Nanobody substitutions against a GatB/YqeY domain protein

The target is a GatB/YqeY domain-containing protein from Pseudomonadota.

Target sequence: MTDEDALRILQRMIKQRKESISQFADAGRTELAEKEEKEISILQDFLPEQLGEEEIRELVTEAISATEASEPADIGKVMGALKSKIKGNADMGLVSRIVKENLA

Starting nanobody, numbered sequentially along the chain: QVQLVESGGGLVQPGGSLRLSCAASGFTISSVFMGWYRQAPGKQRELVARFFSEDAAYYADSVKGRFTISGDNAKNTVYLQMNSLKPEDTAVYYCNALEIITDDGPYILAYWGQGTQVTVSS

Computed backbone of the complex, before any changes:
């Protein structure tokens, strides 16, 4: 088992527990939801820091600065600086949209 | 196991130079966004530089022209060359890696080194 495999397993366990929290909350079972939240907190001690869309937007702003982009015509060089390190079409869609917003 | 290990810190006089190294294991540096942050006592941690490509790097305004980030894929190591050091550059310097995750995402996983002290004093 690789470190990447262990990380993915822990993330799946957290996702499953978050789904349980939603189900318990919907059923009014607050103490069970709180117990699951405690279990998640314990598992998160073994994971790297997770950052959201705001931090992705900040990374895009850094890339715009790094490529000296300022106009919509510059989107290609910004995407070029980012693309080699991002996998998947979903990432490209969100990332492309954020870049366009910042260059509009 | 992901690990980032910084080295190269130390005591230097104003105007001097240091080169920081960050050896990475558990992933390849070409697959993530490598960067350097610093934190002075009593201050918030701040981004110093981030590597995007051979032709694109971000630098904080306070270090532009003095600091250079670079990568060596063969050694899986990132460097921060710090020239013309000033007392205000005194801080613990942290290596950082950002990995973008698409499953159930997107979101970022952030990895941190333990830091190396840089002290610039007359």
């Amino acid at each position: 088992m690789t470190d990447e495999d262990a990380l993915r397993i822990l993330q799946r366990m957290i996702k499953q527990r978050k789904e349980s929290i939603s189900q318990f909350a919907d059923a009014g079972r607050t103490e069970l939801a709180e117990k699951e939240e405690k279990e998640i907190s314990i598992l998160q001690d073994f994971l790297p820091e997770q950052l959201g869309e705001e931090e992705i937007r900040e990374l895009v702003t850094e890339a715009i600065s790094a490529t000296e982009a300022s106009e919509p015509a510059d989107i290609g060089k910004v995407m070029g600086a980012l693309k080699s390190k991002i996998k998947g079409n979903a990432d490209m869609g969100l990332v492309s949209r954020i870049v366009k917003e910042n260059l509009a | 196991q992901v690990q980032l290990v910084e080295s190269g810190g130390g005591l230097v006089q104003p105007g001097g130079s240091l080169r920081l190294s960050c050896a990475a294991s558990g992933f390849t540096i070409s697959s993530v966004f490598m960067g350097w942050y610093r934190q002075a006592p009593g201050k918030q941690r701040e981004l110093v530089a981030r590597f995007f490509s051979e032709d694109a790097a971000y630098y904080a305004d306070s270090v532009k022209g003095r600091f250079t980030i670079s990568g060596d894929n063969a050694k899986n190591t990132v460097y921060l060359q710090m020239n013309s050091l000033k007392p205000e550059d005194t801080a613990v310097y942290y290596c950082n890696a950002l990995e973008i995750i698409t499953d159930d995402g997107p979101y970022i996983l952030a990895y941190w080194g333990q830091g190396t002290q840089v002290t610039v004093s007359s």

All binding outcomes here are predictions drawn from modeled target-binder complexes, not measurements.

The binder's F52, in CDR2, rests against target L59, E62, A63, A66 and L82, and its A110, in CDR3, pairs backbones with target E49. Is F52L+A110G predicted to undermine what the starting design, our first baseline, does well?

Result: Yes, it undermines it. Leucine reaches only target E62 and A63, and glycine holds no steady contact. Either a poorly filled helical patch or a loosened backbone pairing could be responsible.

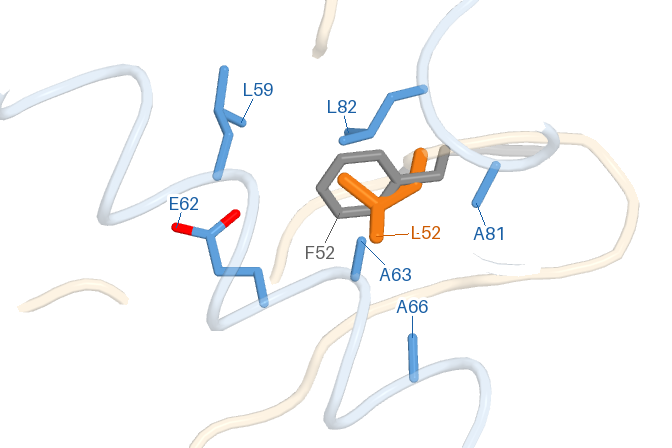
F52L near target L59, E62, A63 and L82, with the old side chain (overlaid on the new pose) gray, the new one orange and target residues blue. Throughout, dashed lines are the polar contacts of just the one model drawn; a bond that most other predictions lack is treated as absent in the text.

The binder's S30, in CDR1, makes a backbone hydrogen bond to target K85, and its P106, in CDR3, touches target I56 and L94. Is S30W+P106M predicted to be a help, a hindrance or neither?

Result: Neither, so the baseline stays. Tryptophan only grazes target K85, while methionine meets target I56 and V95, plausibly trading one nonpolar contact for another.

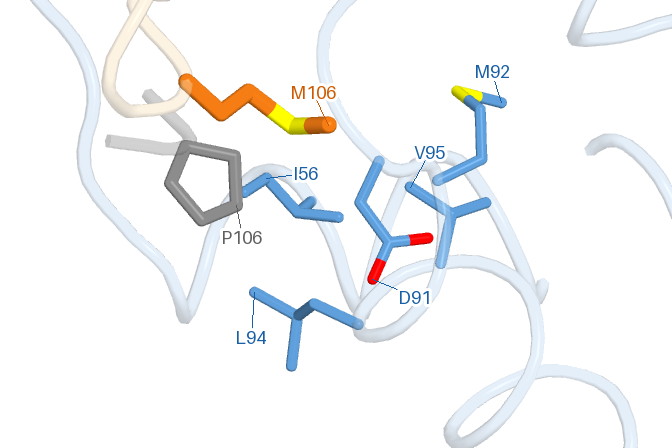
P106M near target I56, L94 and V95.

Consider S31N+V32I+F52H. The binder's S31 brushes target K85, its V32 backbone bonds to that lysine, and F52 covers the patch around target A63. Does the mutant raise, lower or preserve predicted binding?

Result: It lowers it sharply, and no reliable pose emerges. Polar histidine may suit that largely nonpolar patch poorly, though the CDR1 substitutions could contribute.

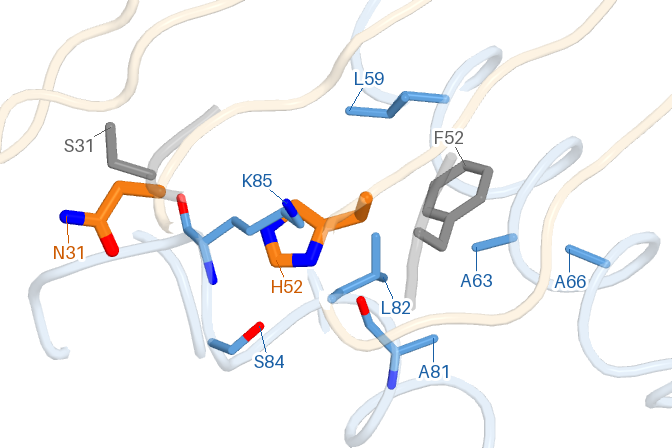
F52H and S31N on the baseline pose, near target L59, A63, L82 and K85.

In CDR1, the binder's F33 contacts target L59, L82, K85 and I86, and S31 skims target K85; I101, in CDR3, has no steady partner. Should S31T+F33L+I101Y be expected to bind worse than the baseline?

Result: No, about the same, and the baseline stands. Leucine keeps only target L59 and K85, threonine stays peripheral, and tyrosine reaches target R8 and K87. The gains in CDR3 may offset the smaller side chain at 33.

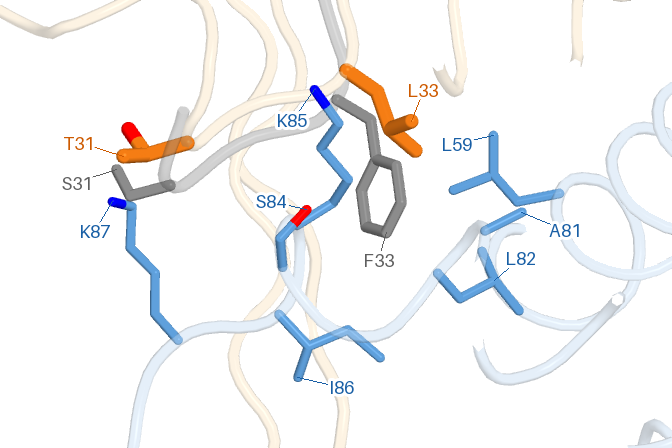
F33L and S31T near target L59, L82, K85 and I86.

The binder's I29 backbone bonds to target K85, F52 lies across target L59 and L82, and Y107, in CDR3, hydrogen-bonds to target Q11 and touches Q50. Is I29Y+F52S+Y107I predicted to undermine binding?

Result: Yes, severely, leaving no trustworthy pose. Serine cannot cover the surface that phenylalanine does, a likely cause given the earlier setbacks involving position 52.

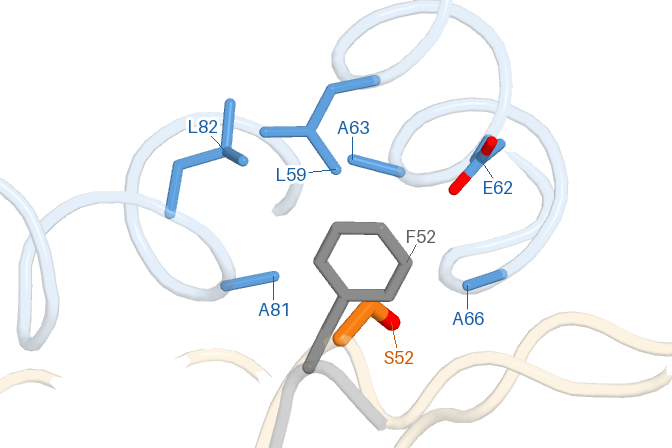
F52S on the baseline pose, near target L59, A63, A66 and L82.

The binder's Y107 meets target Q11 and Q50, while I108 pairs backbones with target L51 and contacts L51, E55 and I56. What is the predicted verdict on Y107R+I108L: help, hindrance or neither?

Result: Neither, and the baseline is unchanged. Arginine hydrogen-bonds to target Q50, and leucine keeps the isoleucine's contacts, as fits a nonpolar residue of equal size.

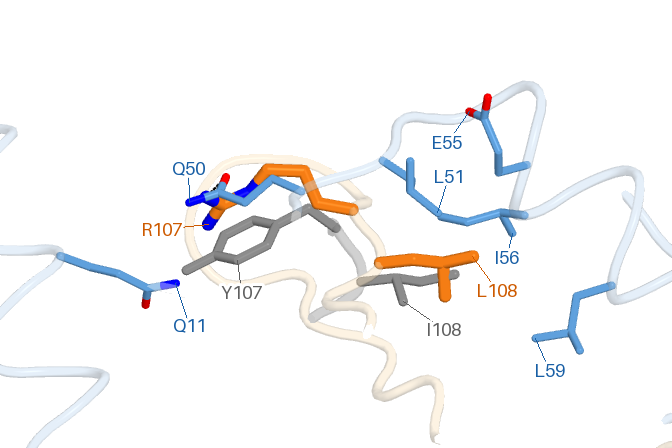
I108L and Y107R near target Q11, Q50, L51 and I56.

Consider D55V+I108H. The binder's D55, in CDR2, is only just in reach of target A66, and I108 nestles against target L51 and I56. Does predicted binding rise, fall or hold?

Result: It falls steeply, with no dependable pose. Since leucine is accommodated at 108, histidine may be too polar for these aliphatic neighbors, although D55V is not tested separately.

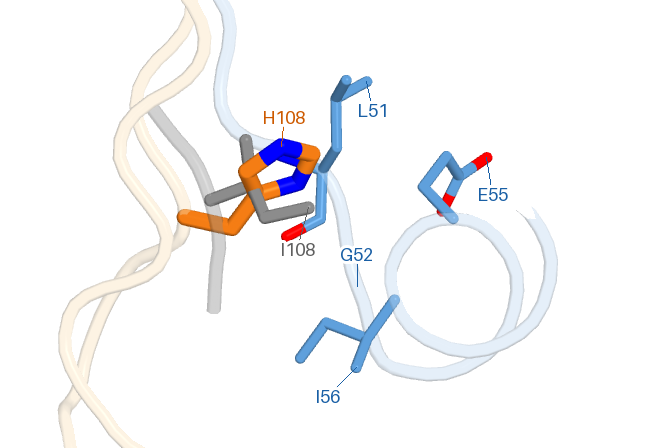
I108H on the baseline pose, near target L51, E55 and I56.

The binder's R50, in CDR2, forms a salt bridge with target E62, A56 touches target A66, and V32 bonds through its backbone to target K85. Should V32Q+R50N+A56F be expected to bind worse than the baseline?

Result: Yes, far worse, and the complex cannot be modeled with confidence. Asparagine removes the charge facing target E62, and phenylalanine may crowd a spot that fits alanine.

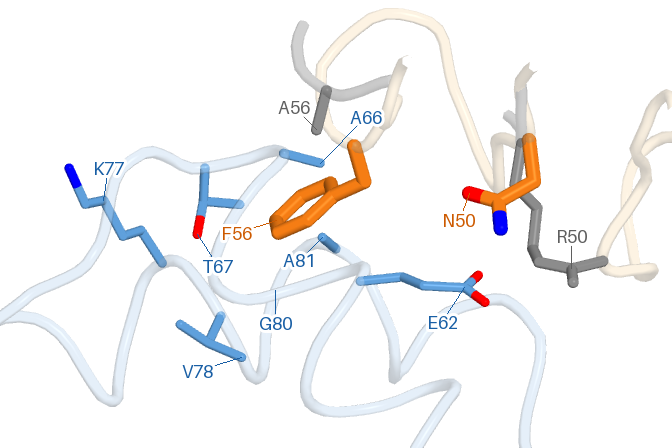
R50N and A56F on the baseline pose, near target E62, A66 and A81.

The binder's S30 bonds to target K85, P106 lies by target I56 and L94, and Y107 meets target Q11 and Q50. Is S30E+P106Y+Y107M predicted to undermine the baseline's binding?

Result: No, it keeps pace, without replacing the baseline. Glutamate retains the backbone bond, and methionine touches target Q11. Tyrosine contacts target I56, L94 and V95 and hydrogen-bonds to the backbone of the latter two. Position 106 seems to have room for larger side chains.

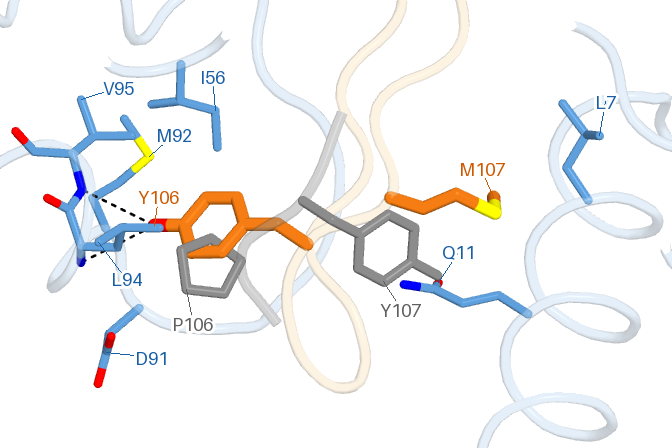
P106Y and Y107M near target Q11, I56, L94 and V95.

The binder's R50 pairs with target E62 and leans on L59, while L109, in CDR3, contacts target Q11, P48 and Q50. Is R50F+L109I predicted to help, hinder or do neither?

Result: It is a major hindrance, with no convincing pose. Both mutants lacking R50 fare badly, suggesting that the salt bridge matters, though isoleucine's branching could also disturb position 109.

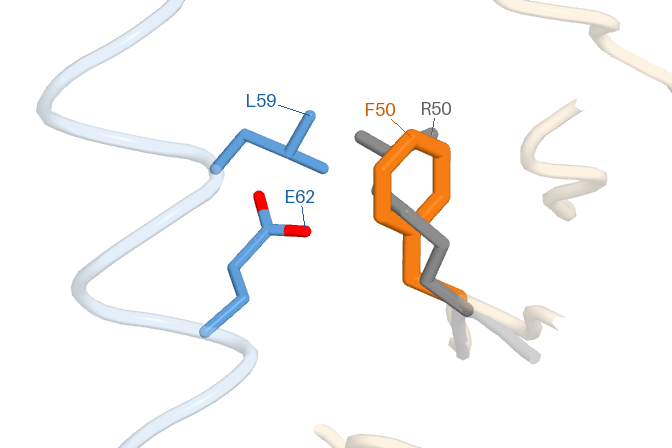
R50F on the baseline pose, near target L59 and E62.

Consider G26L+A56L+Y58N. The binder's G26, in CDR1, grazes target E4; in CDR2, A56 touches target A66 and Y58 lies along target E62 and S65. Is predicted binding raised, lowered or preserved?

Result: It is greatly lowered, and the pose is uncertain. Losing the ring against the target helix may be costly, as may extra bulk at 56 or the loss of a flexible glycine.

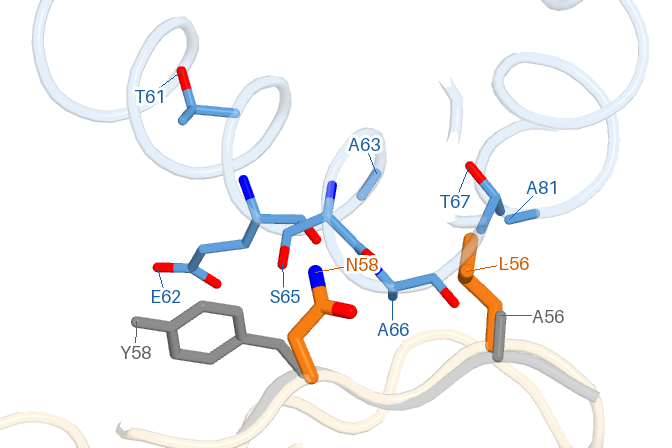
Y58N and A56L on the baseline pose, near target E62, S65 and A66.

The binder's Y58 covers target E62 and S65, and P106 sits against target I56 and L94. Should Y58G+P106G be expected to bind worse than the baseline?

Result: Yes, much worse, with no credible pose. Glycine removes both side chains and adds flexibility, probably weakening the CDR2 and CDR3 contacts together.

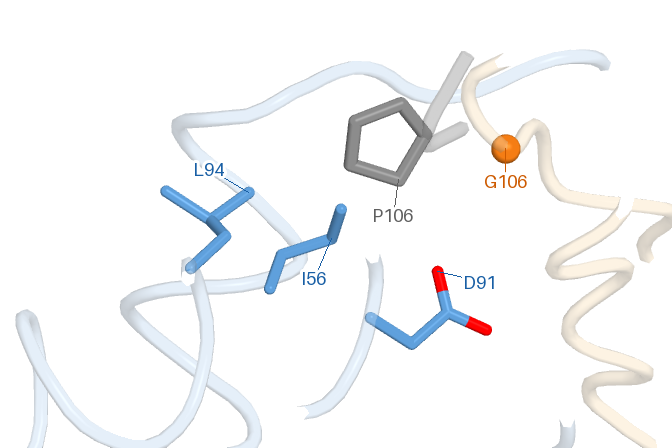
P106G on the baseline pose, near target I56, D91 and L94.

The binder's D55 skims target A66; in CDR3, I100 contacts target L59 and I86, and Y111 contacts target P48. Is D55E+I100Y+Y111L predicted to undermine what the baseline does well?

Result: No, it builds on it and becomes the new baseline. Tyrosine spans target I56 and I86, leucine reaches target L7 and F46, and glutamate remains marginal. Better nonpolar packing may explain the gain, despite a lost salt bridge to target K15 and binder E99 approaching the like-charged target D5. No single substitution can be credited.

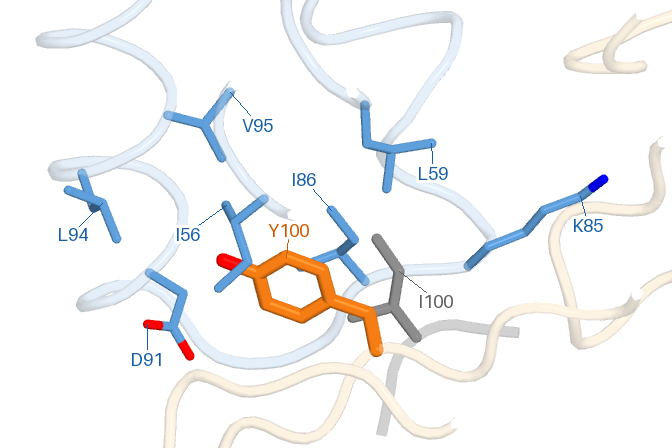
I100Y near target I56, L59, I86 and V95.

In this baseline, the binder's S31 touches target E4, and I108 contacts target L51, E55 and I56. What is the predicted verdict on S31I+I108L: help, hindrance or neither?

Result: A help, and both substitutions join the baseline. Isoleucine still touches target E4. Leucine keeps the backbone bond to target L51 while its side chain shifts from L51 toward L59. Binder F27 and F51 also gain contacts with target L7 and K85, respectively. I108L brought no gain alongside Y107R, so the benefit may depend on S31I or the inherited substitutions.

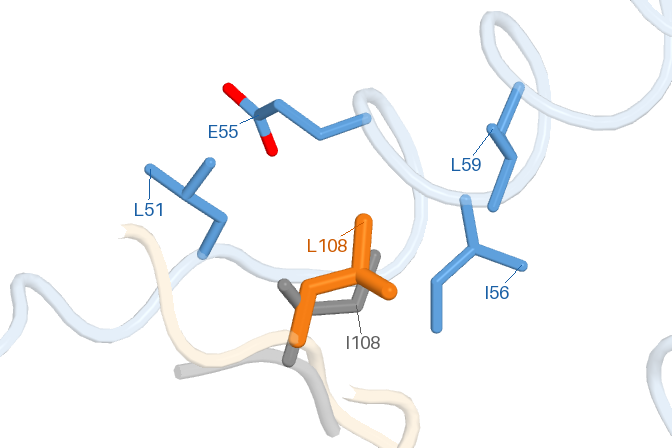
I108L near target L51, E55, I56 and L59.

Consider F51S+Y107T+L109F. The binder's F51, in CDR2, rests on target K85, Y107 on target Q50, and L109 among target L7, R8, P48 and Q50. Does the mutant raise, lower or preserve predicted binding?

Result: It lowers it, and the baseline stays. Serine all but loses target K85, threonine adds a hydrogen bond to target K15, and phenylalanine exchanges target L7 and R8 for Q11 and I14. The new contacts apparently do not repay those lost.

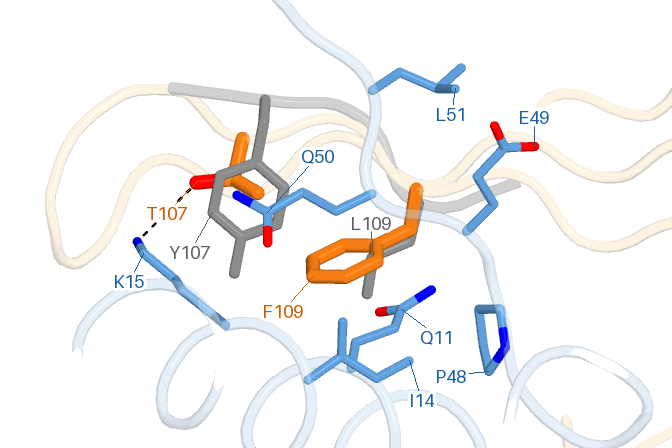
L109F and Y107T near target Q11, I14, K15 and Q50.

The binder's S30 brushes target S84 and K85, F52 fills the patch around target A63, and Y107 touches target Q50. Should S30D+F52Y+Y107R be expected to bind worse than the baseline?

Result: Yes, worse. New hydrogen bonds join the aspartate backbone to target K85, tyrosine to target E62 and the L59 backbone, and arginine to target Q50. However, position 52 loses target A66, and binder D104 loses a salt bridge with target R8. Y107R appeared earlier in a neutral mutant, so the cost of burying tyrosine's hydroxyl is one plausible explanation.

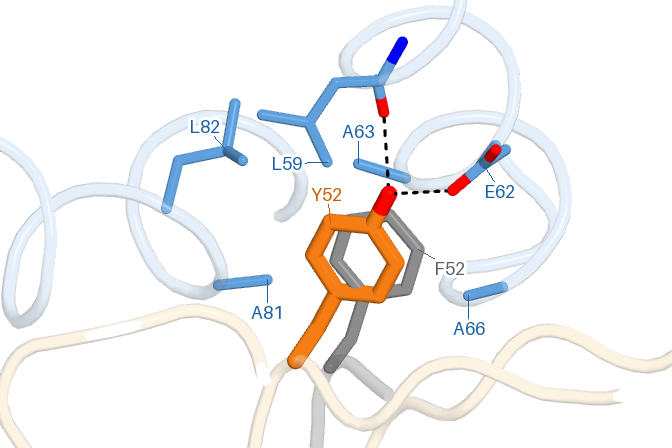
F52Y near target L59, E62, A63 and A66.

The binder's Y100 now contacts target I56, I86 and V95, and P106 contacts target L94. Is Y100E+P106A predicted to undermine the baseline's binding?

Result: Yes, badly, and the pose shifts. Glutamate keeps only target I86, while alanine makes just glancing contacts. A charge among nonpolar residues is a likely liability, perhaps compounded by shrinking position 106.

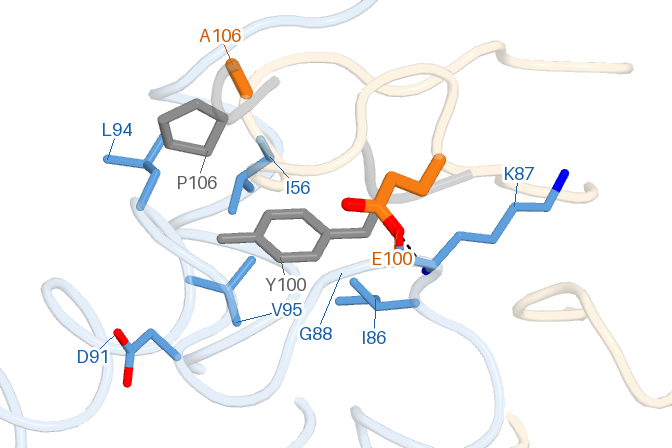
Y100E and P106A near target I56, I86, L94 and V95.

The binder's S53, in CDR2, grazes target S84, Y58 lies along target E62 and S65, and Y100 spans target I56, I86 and V95. Is S53E+Y58L+Y100L predicted to be a help, a hindrance or neither?

Result: A large hindrance. Glutamate touches target A81 and hydrogen-bonds to S84, but L58 loses target S65 and L100 loses target V95. Reduced coverage may be the cause, in keeping with the poor showing of every mutant that replaces Y58.

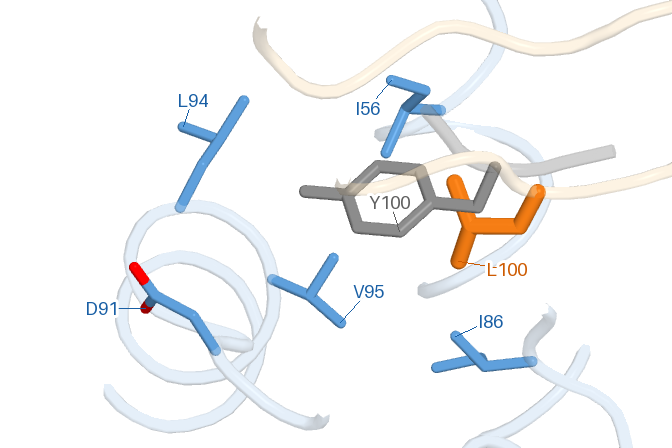
Y100L near target I56, I86 and V95.

The best design overall carries S31I+D55E+I100Y+I108L+Y111L. It is predicted to bind better than the start, with a confidently modeled interface.

Final sequence: QVQLVESGGGLVQPGGSLRLSCAASGFTISIVFMGWYRQAPGKQRELVARFFSEEAAYYADSVKGRFTISGDNAKNTVYLQMNSLKPEDTAVYYCNALEYITDDGPYLLALWGQGTQVTVSS

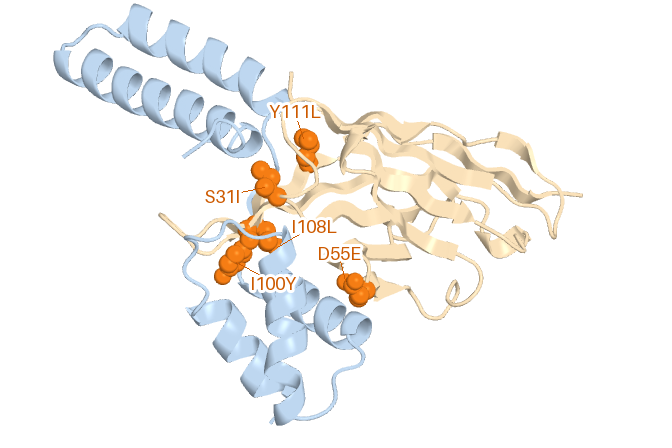
The final complex, with the target pale blue, the binder pale orange and the substituted side chains as orange spheres.

What does this target want? The predictions favor a binder whose CDR2 covers the helical surface around target L59, E62, A63 and L82, with phenylalanine at 52, positively charged arginine at 50, small alanine at 56 and tyrosine at 58. Binder F33 extends that surface toward target I86, though leucine is tolerated there in one combination. In CDR3, they favor tyrosine at 100 against target I56, I86 and V95, leucines at 108, 109 and 111, and backbone pairing of binder positions 108 and 110 with target L51 and E49. Binder positions 30 and 107 accept varied side chains, and 106 accepts proline or something larger.

The predictions disfavor replacing binder F52, R50 or Y58, putting histidine at 108 or a charge at 100, enlarging 56, and shrinking 106. Because every mutant combines substitutions, these preferences are inferences, best supported where several replacements point the same way.